An arginine in a loop of this target, a Cu-Zn superoxide dismutase from hard ticks (Ixodidae), offers a binder both a positively charged side chain and a backbone open to hydrogen bonding. A helical minibinder of 69 residues rests its last helix against it.

Target sequence: MKNLLMFHLAAAILSALSAQQDIRKAVCVFQGSNISGSVTFRQDPGENMTVEGNITGLPKGPHGFHVHQYGDLRNGCASTGGHYNPLNKSHGAPDAAERHVGDLGNINASESGPLSFCLSDQLLNLTGENSIIGRAIVVHAEEDDLGLGNHSQSLTTGNAGARLACCVIGIAAS

Starting binder sequence: QDYMFEELEQSPELSEAEKQEVREQREKYRELRKQNEGKSKHAQNDAILAFLAKMENKELAKLLEAAFF

The two are predicted to dock like this:
């Protein structure tokens, strides 16, 4: 009786974990009148995340680009909280050892056409304890100083400025 | 540059009284921005933080801080 119950409980836990590992694609859609487009996330098991975006309406220049903690848009981008930081680190560049999980650096808009970009990241995951599913992407008004700005905000927000656009990261169809 | 106030003015979570307060703070922010035009990015951010710290409605100040940063 006890051994059979423990086996069924263990099997249920393993089945739930396996179902989470099937999530290989996510999407975040900006539905604003001024800034629109999408960001897609692709990850095969054990691989880095591929992040691709197409965004229209961004002013020319670099823009801070982060995963924020909450996919909660009840107050627009203000309700998304801070950078997604499950490991309790300081703000940094994407290639820094000291960074938030959500710290994806800058995306750079040109004067013409939609911004298209593709990046790879080692800390983002679509499955597991620190999954970004249900979190938010936020694009900021200003350049992220990557934790190097010599200012009290450099190690928290990167001085990236106001939140221009945001979206909730949802599971995408294959 | 007022899009963050526009989002809050349309929020389904705010009462009409709270939205009116957002509109009033928007006007104060426009004056702050004008007074700090041409200053460094850090100086402008510090001015915004000081403006938020002086607000009487602390819940609204936290919401605006998140919209700015």
């Amino acid at each position: 009786m006890k051994n059979l119950l423990m086996f069924h409980l263990a099997a249920a836990i393993l089945s739930a974990l396996s179902a989470q590992q099937d999530i290989r694609k996510a999407v975040c859609v900006f539905q604003g009148s001024n800034i629109s487009g999408s960001v897609t996330f692709r990850q095969d098991p054990g691989e880095n995340m591929t992040v691709e975006g197409n965004i229209t309406g961004l002013p020319k220049g670099p823009h801070g680009f982060h995963v924020h903690q909450y996919g909660d848009l009840r107050n627009g981008c203000a309700s998304t909280g801070g950078h997604y930081n499950p490991l309790n680190k300081s703000h940094g560049a994407p290639d820094a050892a000291e960074r938030h999980v959500g710290d994806l650096g800058n995306i750079n808009a040109s004067e013409s056409g939609p911004l298209s970009f593709c990046l790879s990241d080692q800390l983002l995951n679509l499955t597991g304890e620190n999954s970004i599913i249900g979190r938010a992407i936020v694009v900021h008004a200003e350049e992220d100083d990557l934790g190097l700005g010599n200012h009290s905000q450099s190690l928290t927000t990167g001085n990236a400025g106001a939140r221009l656009a945001c979206c909730v990261i949802g599971i995408a169809a294959s | 540059q007022d899009y963050m106030f526009e989002e809050l003015e349309q929020s389904p979570e705010l009462s009409e009284a709270e939205k009116q307060e957002v509109r009033e703070q928007r006007e104060k922010y426009r004056e702050l921005r004008k007074q700090n035009e041409g200053k460094s990015k850090h100086a402008q951010n510090d001015a915004i933080l000081a403006f938020l710290a002086k607000m009487e409605n602390k819940e609204l100040a936290k919401l605006l801080e998140a919209a700015f940063f």

All structures and binding outcomes here are computed, not measured. Each step makes replacements in the parent, the best binder so far, which at first is the starting design.

## Step 1: p.Tyr3Ile + p.Leu63Tyr

Relative to the parent, p.Tyr3Ile + p.Leu63Tyr makes a far poorer predicted binder. In the parent, Tyr3 of helix 1 lies against target Ala162 and Leu164, and Leu63 of helix 4 against target Asn75 and Ala78. The variant cannot be placed reliably, and either replacement could have disturbed this packing.

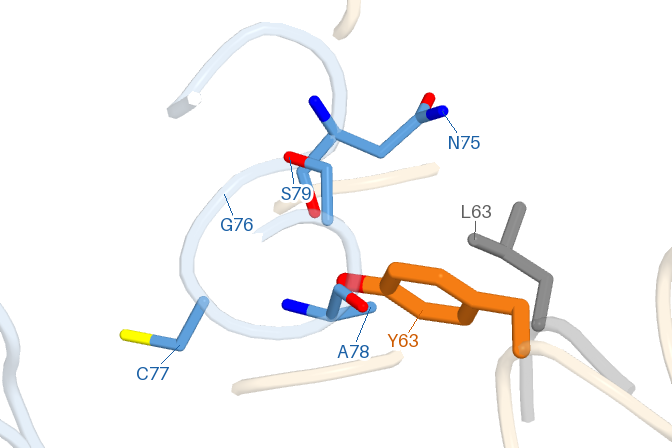
Binder p.Leu63Tyr, overlaid on the parent's pose near target Asn75 and Ala78, with the old side chain gray, the new one orange and target residues blue. These views use one predicted model apiece and draw its polar contacts as dashes; the discussion ignores those that don't recur across predictions.

## Step 2: p.Ala67Tyr

The predicted affinity with p.Ala67Tyr trails the parent's by a wide margin. Binder Ala67, in helix 4, hydrogen-bonds backbone to backbone with target Arg163. No dependable pose emerges for tyrosine, whose rigid ring may fit poorly so near the target.

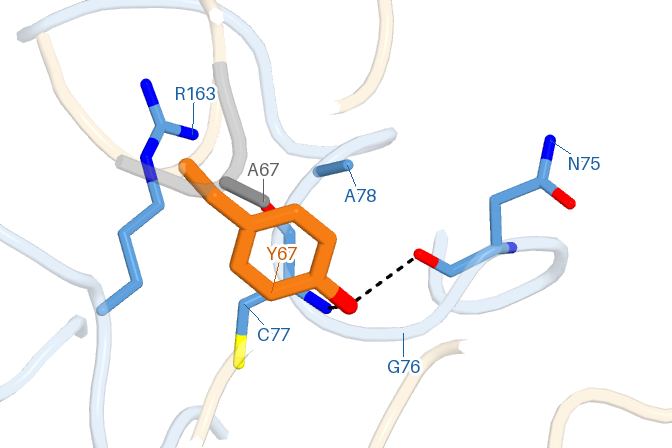
Binder p.Ala67Tyr near target Cys77, Ala78 and Arg163.

## Step 3: p.Met4Val

For the binder carrying p.Met4Val, modelled association is strongly disfavored relative to the parent. Binder Met4 only grazes target Ala162, and the variant's placement is uncertain, so contacts explain little. Valine, branched next to the backbone, may unsettle helix 1.

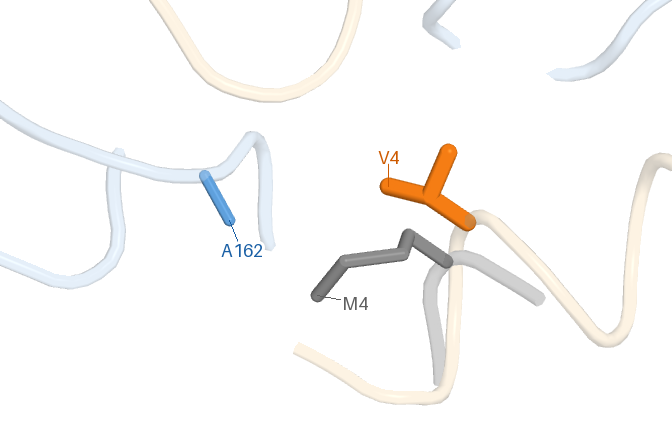
Binder p.Met4Val near target Ala162.

## Step 4: p.Glu13Ser + p.Phe68Gln

Following p.Glu13Ser + p.Phe68Gln, predicted binding is greatly reduced. The parent's loop residue Glu13 leans on target Arg74, while its Phe68, in helix 4, shares a backbone hydrogen bond with target Ala162. The variant has no clear pose, and losing either the charge or the ring could be responsible.

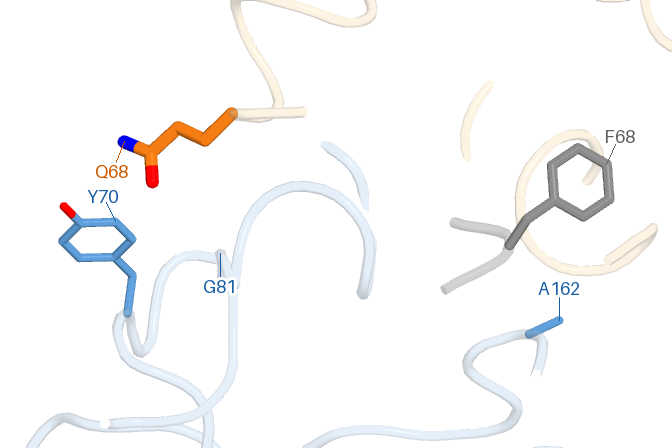
Binder p.Phe68Gln, overlaid on the parent's pose near target Tyr70, Gly81 and Ala162.

## Step 5: p.Ser11Thr + p.Leu63Glu

Compared with the parent, p.Ser11Thr + p.Leu63Glu is expected to give a much weaker binder. Ser11, in a binder loop, hydrogen-bonds to target Asn75 and the backbone of Arg74. Threonine might crowd these bonds, or glutamate might bury a charge where leucine meets target Ala78, but no trustworthy structure settles the matter.

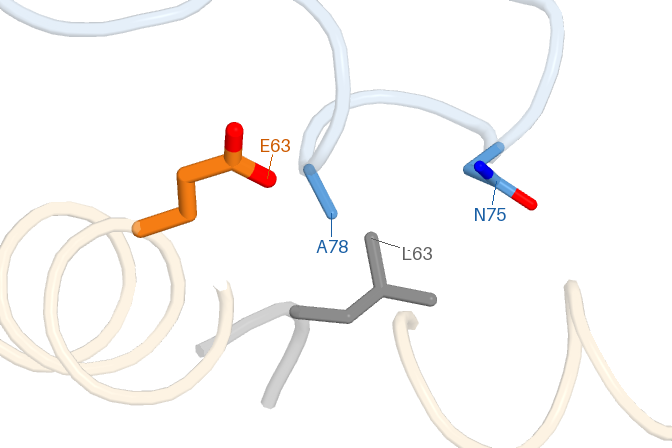
Binder p.Leu63Glu, overlaid on the parent's pose near target Asn75 and Ala78.

## Step 6: p.His42Val + p.Leu63Phe

The computed affinity conferred by p.His42Val + p.Leu63Phe falls far below the parent's. Binder His42, in helix 3, rests on target His151, while the variant's contacts are unresolved. Tyrosine, glutamate and phenylalanine have all fared badly at binder position 63, though never in isolation.

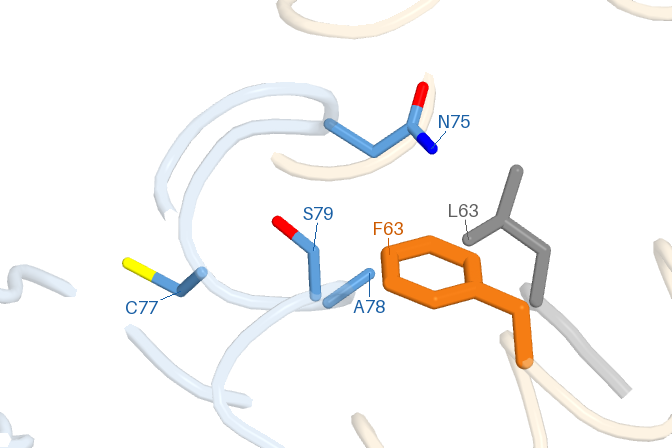
Binder p.Leu63Phe, overlaid on the parent's pose near target Asn75, Cys77 and Ala78.

## Step 7: p.Asp46Pro

With p.Asp46Pro, predicted association is much less favorable than for the parent. Binder Asp46 hydrogen-bonds to target His151. Proline's side chain cannot do so and tends to distort helices, which may explain why the variant finds no settled position.

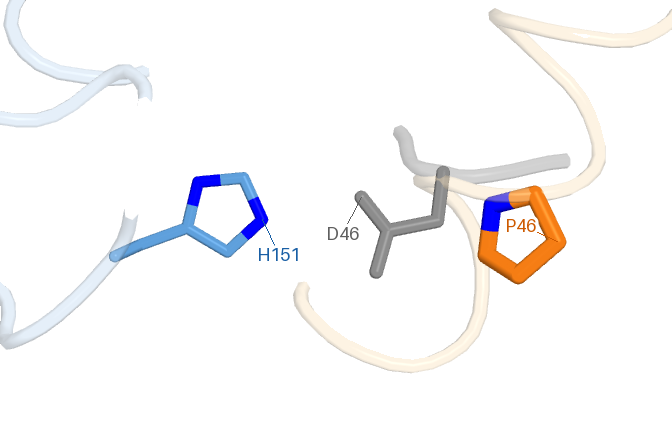
Binder p.Asp46Pro, overlaid on the parent's pose near target His151.

## Step 8: p.Ala67Arg

After p.Ala67Arg, modelled binding drops sharply. The parent's backbone bond holds this position close to target Arg163, where another long, positive side chain may be unwelcome. The variant's geometry is too uncertain to confirm this.

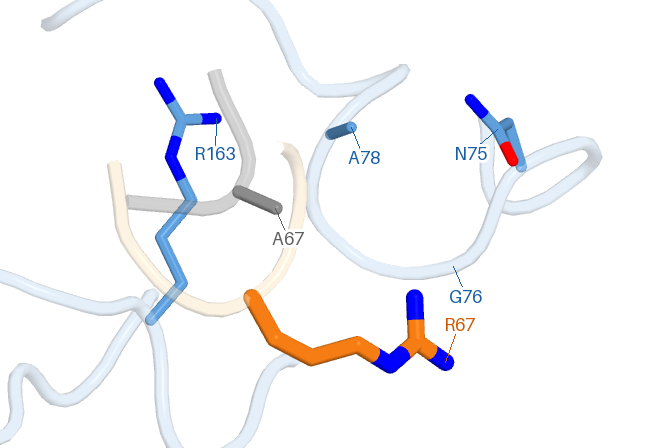
Binder p.Ala67Arg near target Asn75, Ala78 and Arg163.

## Step 9: p.Asp46Pro + p.Phe69Asn

Against the parent, p.Asp46Pro + p.Phe69Asn yields a far weaker predicted binder. The binder's terminal Phe69 only brushes target residues such as Gln153 and Thr157, and the variant lacks a reliable pose. Proline alone already does great harm, so little is learned about asparagine.

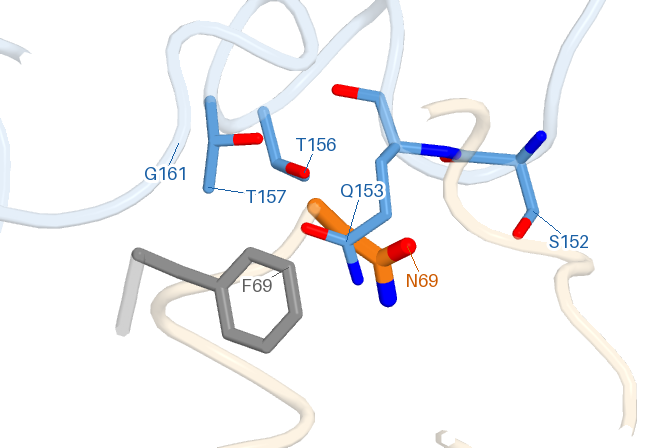
Binder p.Phe69Asn, overlaid on the parent's pose near target Gln153, Thr157 and Gly161.

## Step 10: p.Ala67Ile

The expected affinity with p.Ala67Ile trails the parent's, though less severely than with tyrosine or arginine. Whether the backbone bond to target Arg163 survives is unclear. Isoleucine's branch, right beside the backbone, may sit awkwardly in helix 4.

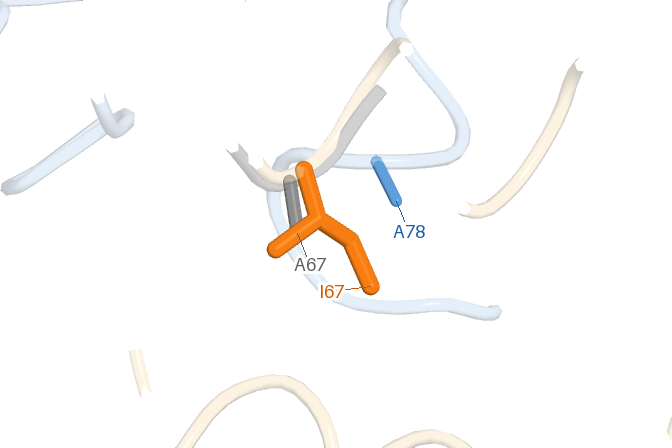
Binder p.Ala67Ile near target Ala78.

## Step 11: p.Leu49Tyr

For the binder carrying p.Leu49Tyr, computed association is disfavored relative to the parent. Binder Leu49, in helix 3, scarcely reaches target Gln153, and the variant cannot be positioned with confidence. The contacts leave this loss unexplained.

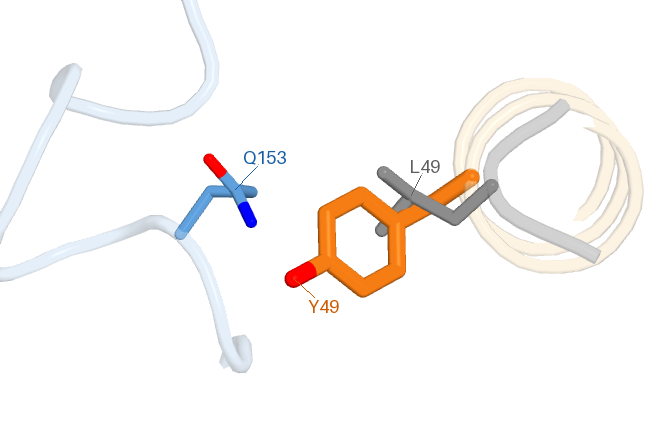
Binder p.Leu49Tyr near target Gln153.

## Step 12: p.His42Arg

Following p.His42Arg, predicted binding is much reduced. This isolates binder position 42, although no convincing complex results. A flexible, charged arginine may be a poor substitute for a compact ring against target His151.

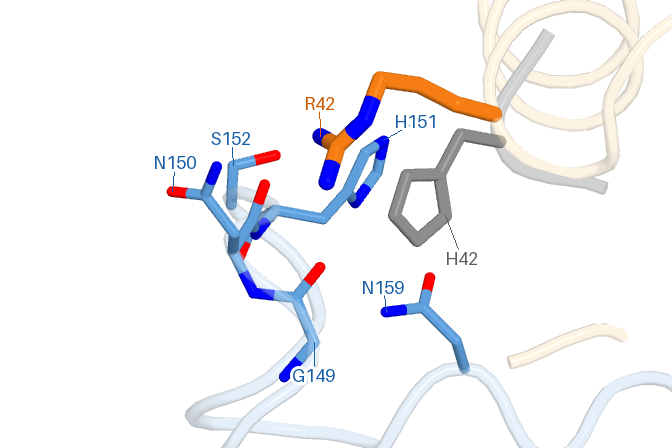
Binder p.His42Arg, overlaid on the parent's pose near target Asn150, His151 and Asn159.

## Step 13: p.Ala67Glu

Relative to the parent, p.Ala67Glu makes a poorer predicted binder. Alanine's backbone bond to target Arg163 gives way to an ill-defined interface. Both charges have now lost here, suggesting that the surface near target Ala78 prefers a nonpolar partner.

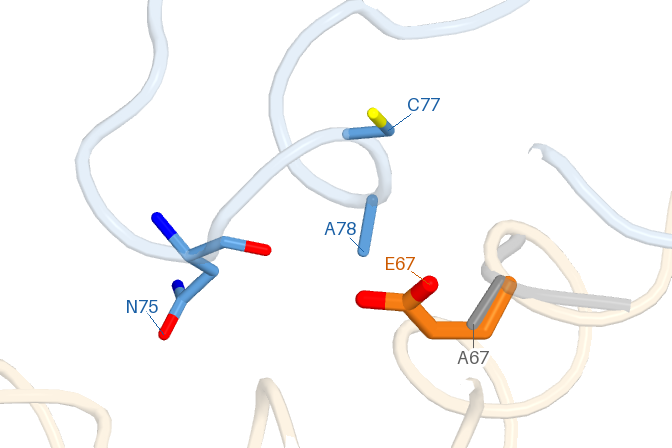
Binder p.Ala67Glu near target Asn75, Cys77 and Ala78.

## Step 14: p.Glu7Gln

The predicted affinity conferred by p.Glu7Gln far exceeds the parent's. Binder Glu7, in helix 1, lies against target Gly76. Glutamine keeps that contact and adds hydrogen bonds to the backbones of target Cys77 and Leu164. The likely reason is that its amide can donate hydrogen bonds to backbone carbonyls, which a carboxylate of similar size cannot.

Binder Tyr3 also gains packing against target Asn34 and Ile35, as does binder Pro12 against target Arg74. This variant becomes the parent.

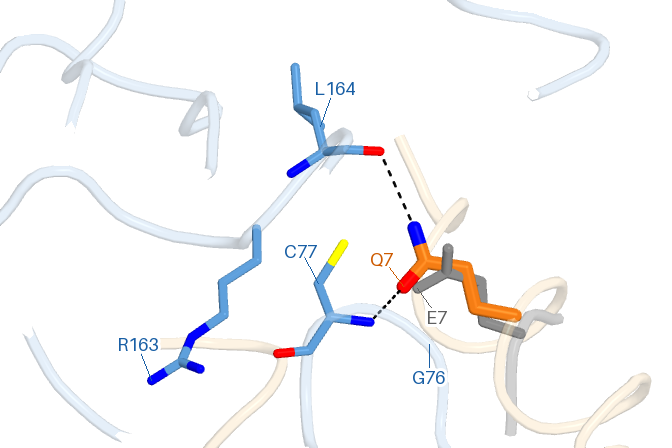
Binder p.Glu7Gln near target Gly76, Cys77, Arg163 and Leu164.

## Step 15: p.Glu13Gln + p.His42Ala

With p.Glu13Gln + p.His42Ala, modelled association is heavily disfavored relative to the new parent. Binder Gln13 still touches target Arg74 and Asn75 but lacks glutamate's salt bridge to Arg74. Binder Ala42 gives up histidine's hydrogen bond and most of its contact with target His151, and binder Pro12 loses its packing on Arg74. Either replacement could account for the decline.

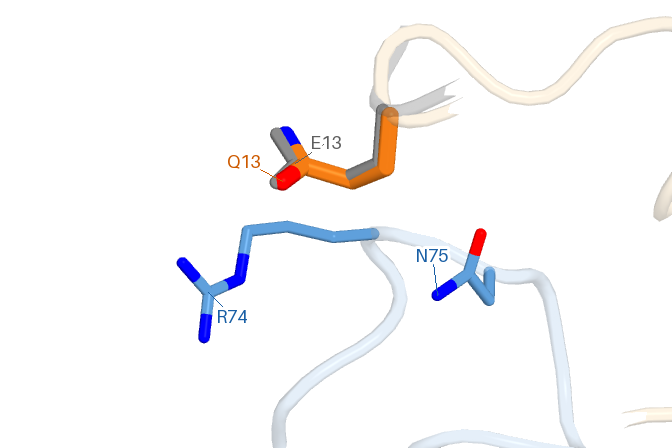
Binder p.Glu13Gln near target Arg74 and Asn75.

## Step 16: p.Pro12Leu

Following p.Pro12Leu, predicted binding is enhanced. Leucine preserves this binder loop's packing against target Arg74 and adds a hydrogen bond between their backbones. Unlike proline, it has a backbone NH and more freedom to turn, either of which may permit the bond.

Binder Gln7 now also lies against target Cys77, and binder Glu13 hydrogen-bonds to target Asn75. Leu12 joins Gln7 in the parent.

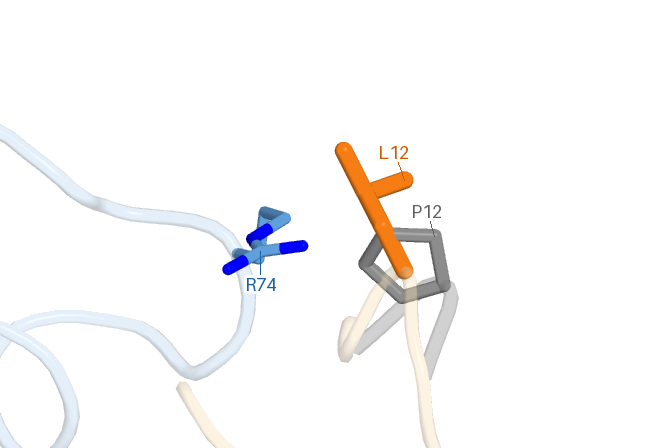
Binder p.Pro12Leu near target Arg74.

## Step 17: p.Phe68Tyr + p.Phe69Asp

Compared with the parent, p.Phe68Tyr + p.Phe69Asp makes a much poorer predicted binder. Binder Tyr68 rests against target Gly161 and Ala162 but loses the backbone bond to Ala162. Binder Asp69 exchanges glancing contacts for packing on target His140 and Thr157, hydrogen bonds with Thr157 and Gly161, and a salt bridge with Arg163.

Meanwhile, binder Tyr3 leaves target Asn34 and Ile35, and binder Gln7 loses its bond to target Leu164. These losses, perhaps with the cost of stripping water from aspartate, may outweigh the local gains.

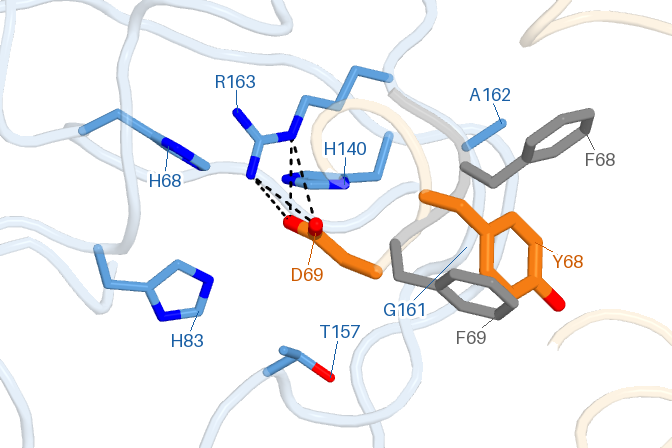
Binder p.Phe68Tyr + p.Phe69Asp near target His140, Thr157, Gly161, Ala162 and Arg163.

## Step 18: p.Gln44Arg + p.Ala67Leu

The computed affinity with p.Gln44Arg + p.Ala67Leu exceeds the parent's. Binder position 44, in helix 3, has no lasting target contact before or after. Binder Leu67 retains the backbone bond to target Arg163 and adds packing against Cys77 and Ala78, while binder Gln7 trades its bond to target Leu164 for one to the Arg163 backbone.

Leucine is nonpolar, suits helices and branches farther out than isoleucine, making it the plausible contributor. However, it is never tested alone, and the other replacements at position 67 had a different parent. Both Arg44 and Leu67 are kept.

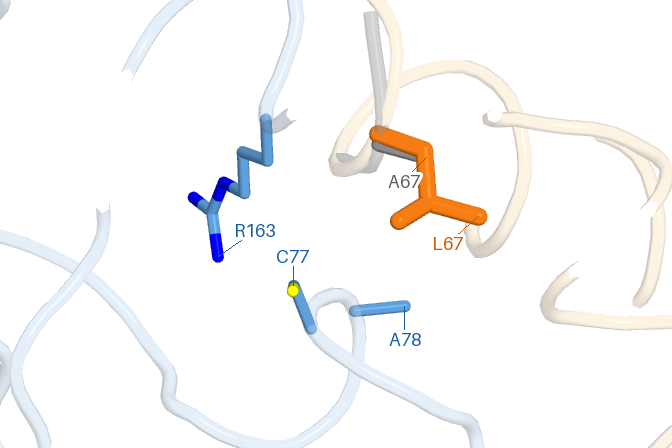
Binder p.Ala67Leu near target Cys77, Ala78 and Arg163.

## The resulting binder

The best design carries p.Glu7Gln + p.Pro12Leu + p.Gln44Arg + p.Ala67Leu. It is predicted to bind far better than the start, with a confidently modelled interface.

Final binder sequence: QDYMFEQLEQSLELSEAEKQEVREQREKYRELRKQNEGKSKHARNDAILAFLAKMENKELAKLLEALFF

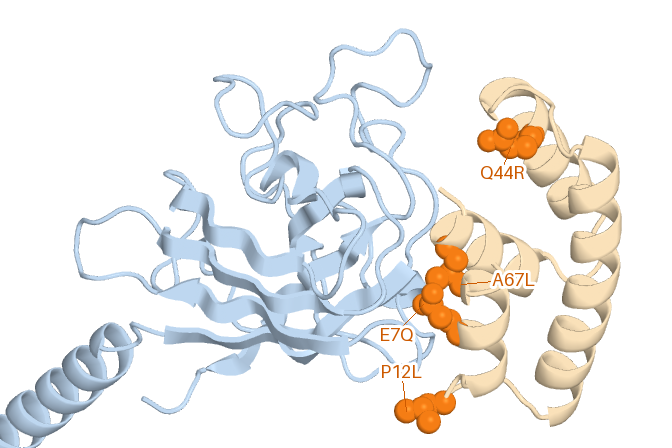
The whole final complex, with the target pale blue, the binder pale orange and side chains that differ from the start as orange spheres.

The predictions favor a binder that hydrogen-bonds to this target's exposed backbone. Binder position 7 wants an amide facing target Cys77 and Arg163. Along target Arg74 and Asn75, the favored binder loop has a small hydroxyl at 11, leucine rather than proline at 12, and an acid at 13. The binder's backbone at 66 to 68 holds target Ala162 and Arg163.

Around these bonds, the models favor aromatic packing from binder Tyr3 and nonpolar side chains at 4, 8, 63 and 67. Binder Lys41, never varied, supplies a positive charge for target Glu142. Binder His42 and Asp46 seem worth keeping, although neither is among the final design's main contacts.

The predictions argue against proline at binder position 46, valine at 4, arginine at 42, tyrosine at 49, and tyrosine, isoleucine or a charge at 67. On weaker evidence from paired replacements, they also favor leaving Leu63 and the terminal phenylalanines alone, even where a substitute makes new contacts.